Side-chain requirements of a minibinder for a bacterial response regulator

The starting design is a helical minibinder of 82 residues that lies against a largely loop-built surface of its target, a bacterial response regulator transcription factor. Structures and outcomes here are all computational, with a prediction of the interface deciding each verdict in place of an experiment.

Target sequence: MNVLLVDDSEILRNHLMTILAEMENVTIVGESIDTESAIRDIKKKRPDLMILDIRIPGEGGIHVLKTAKEKYPDMRVIIYTDYPYPQYQTKCIELGADYFFDKSTETEKMIDKIRQLAWETGAR

Starting binder sequence: PSPAEIRREKLKALRQQILNNSSKLGLDDFFSGEGIKTLDKIADVLVDRGITAEQLAKMTPEEFLAELEELKRIVAERDAAQ

The binder's first helix lays K12, R15, Q16 and L19 against target Y85, and its N20 hydrogen-bonds to target Q87. The following loop presents F30 and F31 near target Y88. The second helix brings G33, I36 and D40 to the target loop spanning I54 to G60 and to target Y83. Each variant carries a mutation in the binder and is compared with the current lead, initially this design.

E34→N replaces a second-helix glutamate that only grazes target G58. The ranking is essentially unchanged, and E34 stays. Asparagine makes the same marginal contact, suggesting that the charge here matters little.

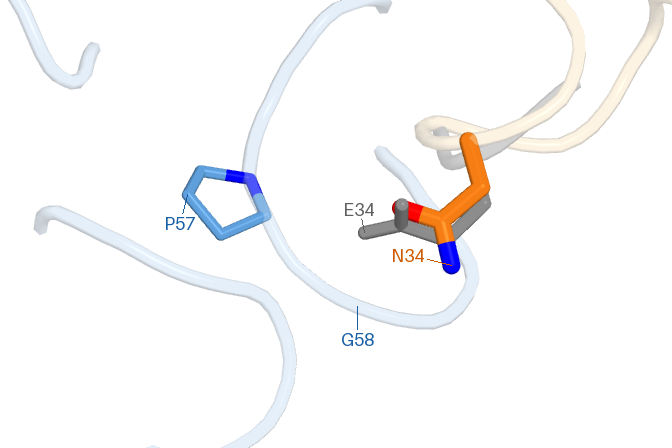
E34→N beside target P57 and G58, with the old side chain gray, the new one orange and target residues blue. The close-ups each come from a single predicted structure, whose polar contacts are dashed; the text goes by what most predictions agree on, which may be fewer bonds.

L19→F enlarges a leucine that rests against target Y85, Q87 and Y88. This variant ranks far lower, and no reliable binding arrangement emerges. A rigid ring may not fit the space that leucine fills among these residues.

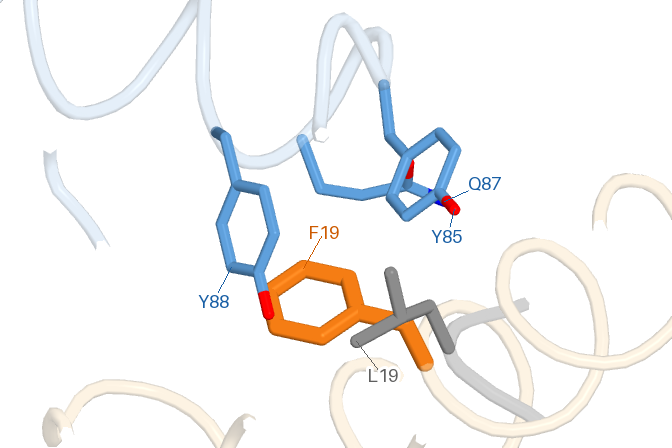
L19→F with target Y85, Q87 and Y88.

G33→V adds a side chain where the binder's backbone hydrogen-bonds to that of target E59. The calculation disfavors it. The bond disappears, and valine merely brushes target I56, G58, E59 and G60. Its branching close to the backbone probably obstructs the approach without supplying useful packing.

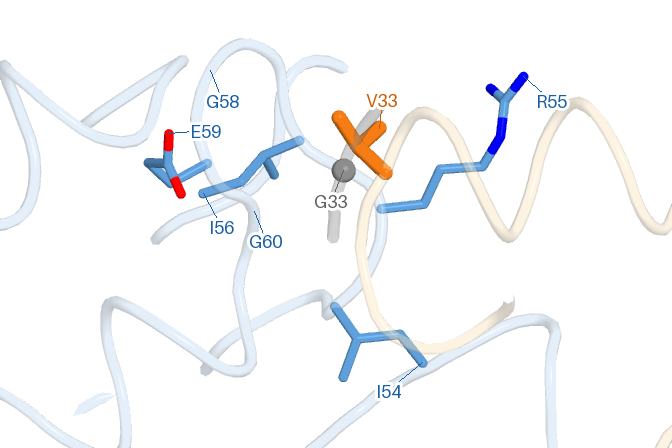
G33→V with the target loop, including I56, G58, E59 and G60.

L39→H puts a polar ring in place of a second-helix leucine that scarcely reaches target Y88. It is predicted to impair binding severely, and the complex cannot be modelled with confidence. So slight a contact hardly explains this, but the leucine may support the binder's own packing.

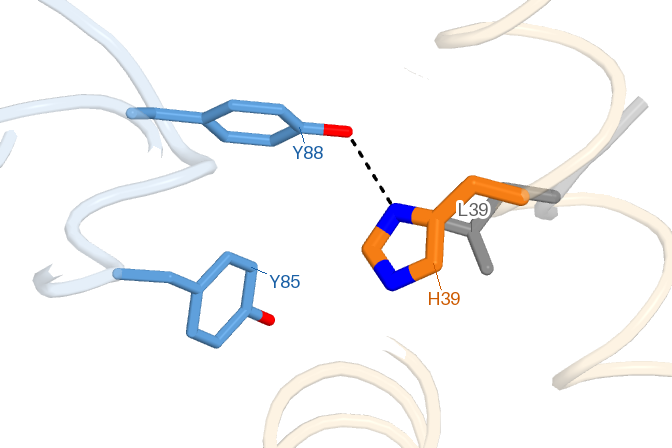
L39→H near target Y85 and Y88.

L39→V substitutes a smaller nonpolar residue for that same peripheral leucine. It comes out far behind in the prediction, again without a dependable placement. Hydrophobicity alone is evidently insufficient, and leucine's length and shape may be needed to brace the binding face.

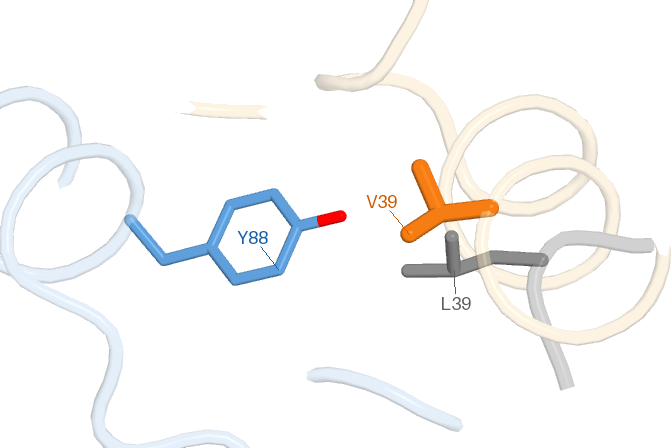
L39→V near target Y88.

G33→Y places an aromatic residue at the glycine whose backbone pairs with target E59. The variant ranks higher and becomes the current lead. Although the backbone bond is absent, tyrosine lies against target R55, I56 and P57. Unlike valine, it branches farther from the backbone and presumably reaches enough of the loop to compensate.

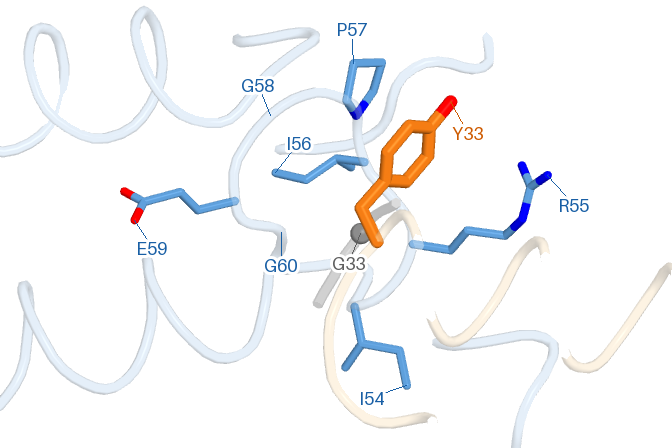
G33→Y with the target loop, including R55, I56, P57 and E59.

I42→F alters a second-helix residue that has no persistent contact with the target. The calculation strongly favors it, so the current lead now carries Y33 and F42. Phenylalanine also stays clear of the target, but binder Y33 gains the backbone hydrogen bond to target E59. The effect seems indirect, perhaps arising from internal packing that positions the helix better.

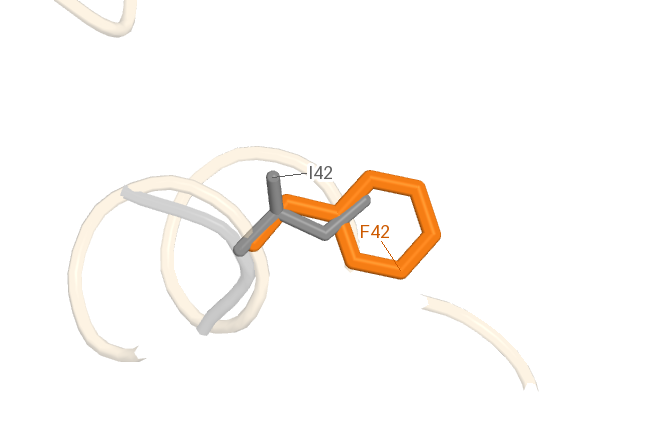
I42→F, with no target residue close enough to be drawn.

I36→F changes an isoleucine nestled among target I54, R55, Y83 and Y88. It scores far below the current lead. The ring touches the same residues, but binder Y33 loses its bond to target E59, as though the added bulk were levering the helix away.

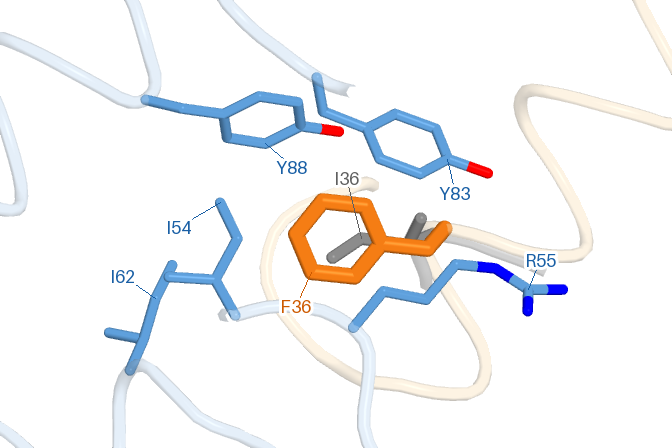
I36→F among target I54, R55, I62, Y83 and Y88.

K37→W exchanges a lysine in glancing contact with target R55 for tryptophan. The prediction puts it far behind. Tryptophan does pack against R55, and binder R15 reaches target Y83, but binder F31 leaves target I62 and the Y33 backbone bond breaks. The new contacts apparently come at the expense of the overall fit.

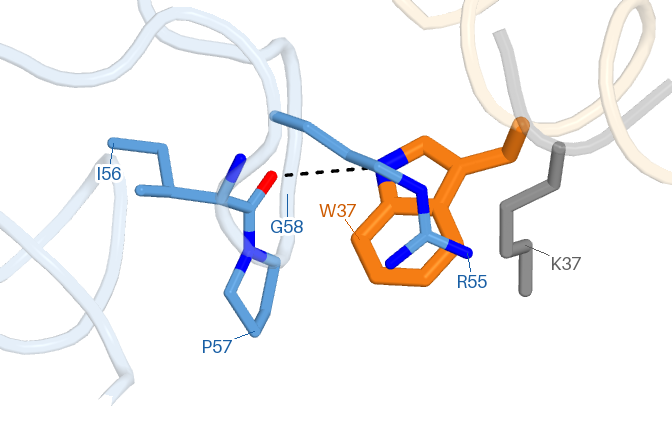
K37→W beside target R55, I56, P57 and G58.

F30→L removes the ring from a loop residue whose backbone hydrogen-bonds to target Y88. The resulting design ranks much lower. That bond survives, while the one between binder Y33 and target E59 does not. The phenyl ring may shape the binder loop and so orient the next helix.

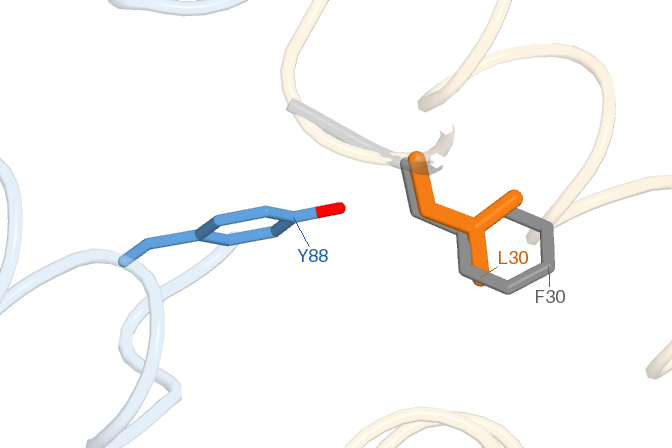
F30→L beside target Y88.

F31→Y adds a hydroxyl to the ring lying against target I62, Q87, Y88 and K91. It is heavily disfavored by the calculation. Tyrosine retains these neighbors. Binder R15 gains a hydrogen bond to target Y85, while binder Q16 picks up target P86 and loses a hydrogen bond it makes to target Q87 in the current lead. The contacts give no clear explanation, though partly burying a hydroxyl could be costly.

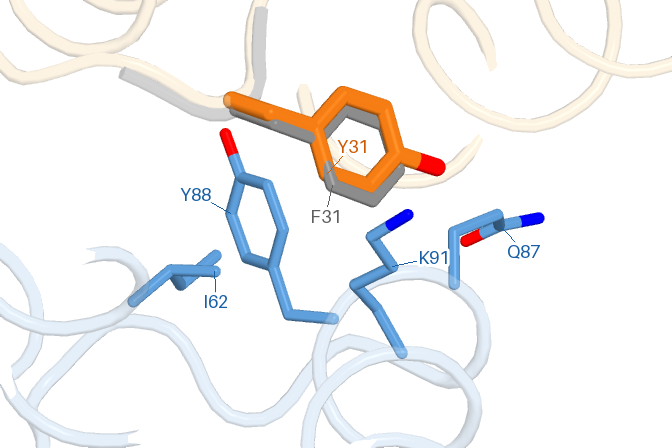
F31→Y with target I62, Q87, Y88 and K91.

I36→Y introduces a polar aromatic into the site lined by target I54, R55, Y83 and Y88. A large loss of binding is predicted. The contact with Y83 goes, as does the Y33 backbone bond. Together with the phenylalanine result, this suggests a site too tight for a ring.

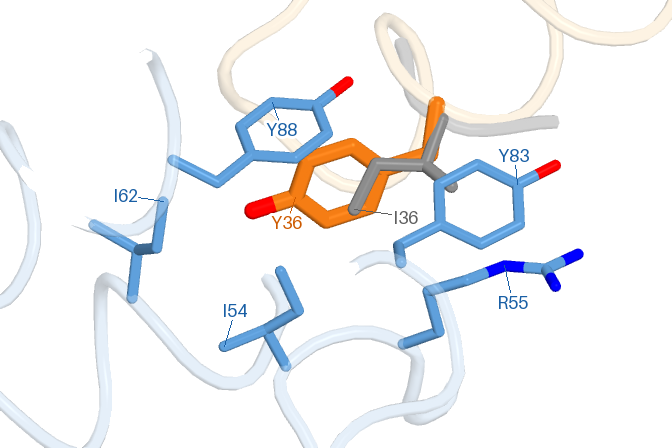
I36→Y among target I54, R55, I62, Y83 and Y88.

R15→K keeps the positive charge of a residue resting on target Y85. It scores below the current lead. Lysine still meets Y85, but binder Q16 and N20 both lose their hydrogen bonds to target Q87. Arginine's broad, flat end may hold the first helix in better register.

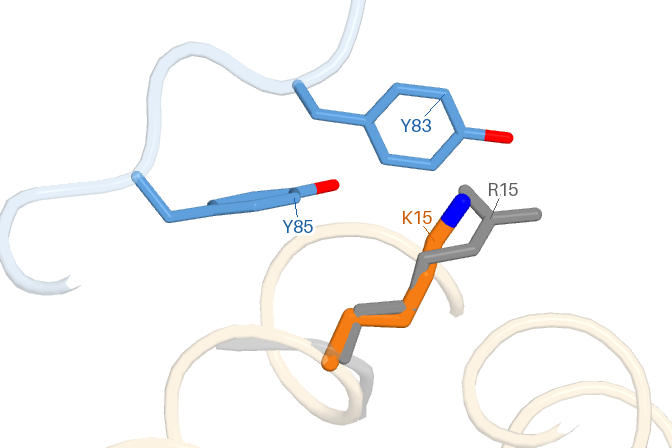
R15→K with target Y83 and Y85.

A57→K falls in the binder's third helix, where alanine has no lasting target contact. The calculation barely distinguishes the designs, and A57 is retained. Lysine likewise stays out of the interface, which probably accounts for the indifference.

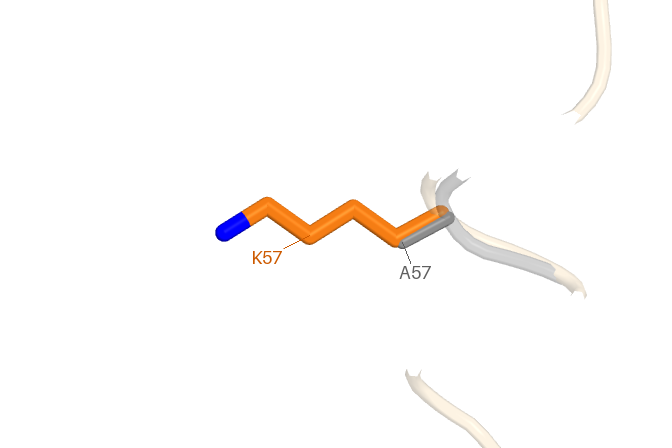
A57→K, with no target residue near enough to be shown.

D40→E lengthens an aspartate that forms a salt bridge with target R55 and both packs against and hydrogen-bonds to target Y83. This variant ranks far lower. Glutamate preserves those interactions, yet the binder's Q16 and N20 bonds to target Q87 and its Y33 bond to target E59 are lost, while Q16 picks up target P86. Accommodating the extra methylene seems to displace the binder.

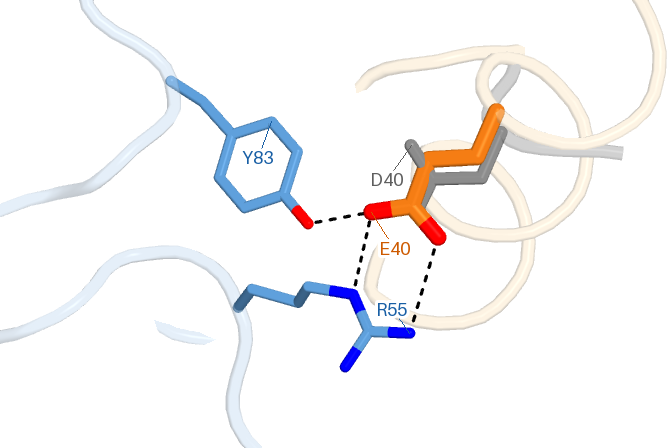
D40→E with target R55 and Y83.

K12→M removes the charge from a side chain lying along target Y85. It comes out about level in the prediction, so K12 remains. Methionine keeps the contact, implying that a long, flexible chain suffices.

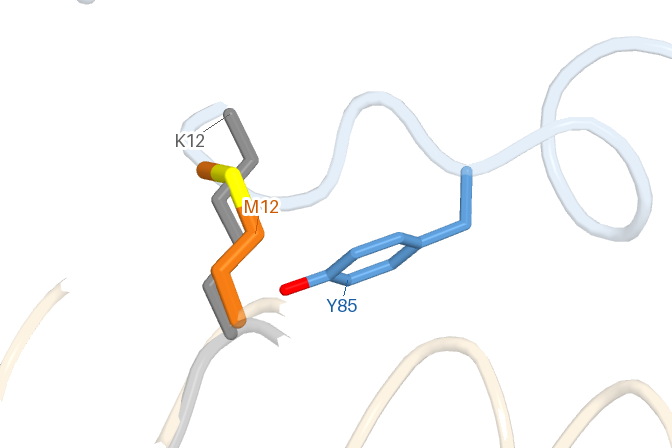
K12→M beside target Y85.

N20→Q extends the amide that hydrogen-bonds to target Q87. The mutation is predicted to impair binding. Glutamine only skims Q87, binder Q16 trades target Y85 and Q87 for P86, and the Y33 backbone bond is lost, although binder K37 settles against target R55. The shorter amide probably suits the spacing better.

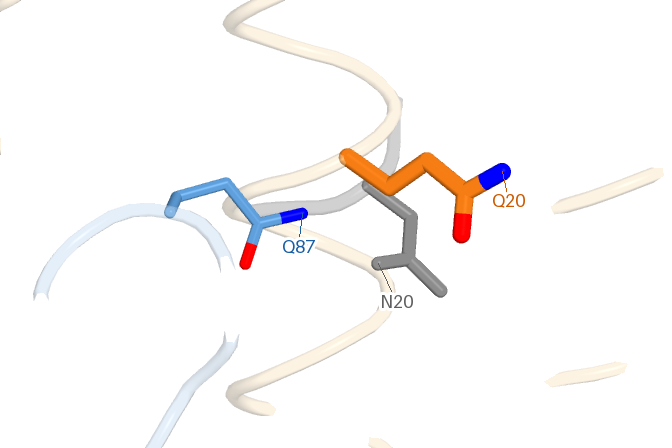
N20→Q beside target Q87.

F30→Y adds a hydroxyl to the loop residue bonded through its backbone to target Y88. It scores far below the current lead. Residue 30 loses steady target contact, and the backbone of binder F31 takes over the bond while its ring leaves target I62, Q87 and Y88. Binder D29 gains a salt bridge to target K91, and binder Y33 reaches target I62. As with leucine, the likely cause is a disturbed loop, here visibly out of register.

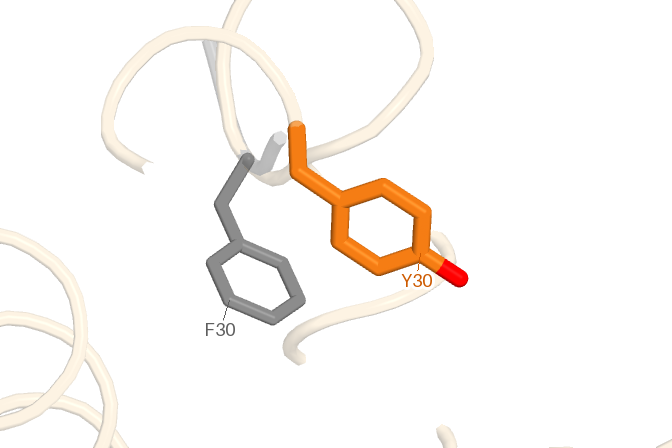
F30→Y, with the old binder laid onto the new pose and no target residue close enough to be drawn.

The best design is therefore G33→Y + I42→F, which ranks far higher than the start and has a confidently predicted interface.

Final binder sequence: PSPAEIRREKLKALRQQILNNSSKLGLDDFFSYEGIKTLDKFADVLVDRGITAEQLAKMTPEEFLAELEELKRIVAERDAAQ

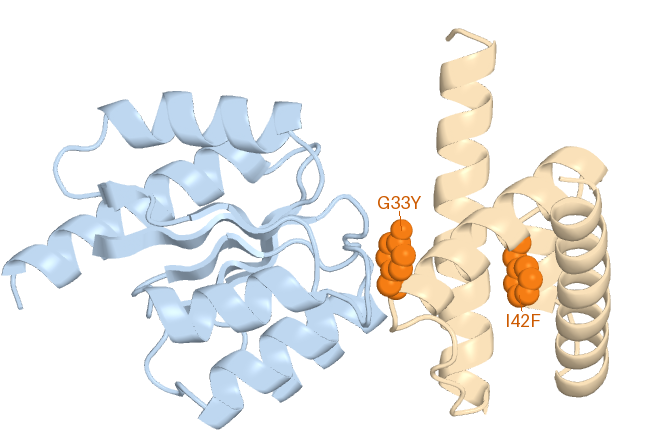
The whole final complex, with the target pale blue, the binder pale orange and side chains that differ from the start as orange spheres.

For this target, the predictions favor a closely fitted nonpolar center: leucine at binder position 19, phenylalanine at 31 and isoleucine at 36, gathered around target Y88. At the edges, they favor tyrosine at 33 against the target's R55 to P57 stretch, with its backbone bonded to E59, and arginine at 15 on target Y85. Short polar side chains are preferred for the directed bonds, with asparagine at 20 alongside Q16 for target Q87, and aspartate at 40 for target R55 and Y83. F30, L39 and F42 in the binder appear to support this face despite little direct side-chain contact, while positions 12, 34 and 57 tolerate the substitutions tried. The calculations argue against rings at 19 and 36, hydroxyls on the loop phenylalanines, valine at 33, tryptophan at 37 and longer side chains at 20 and 40, since even a mutation that keeps its local contacts can cost bonds elsewhere.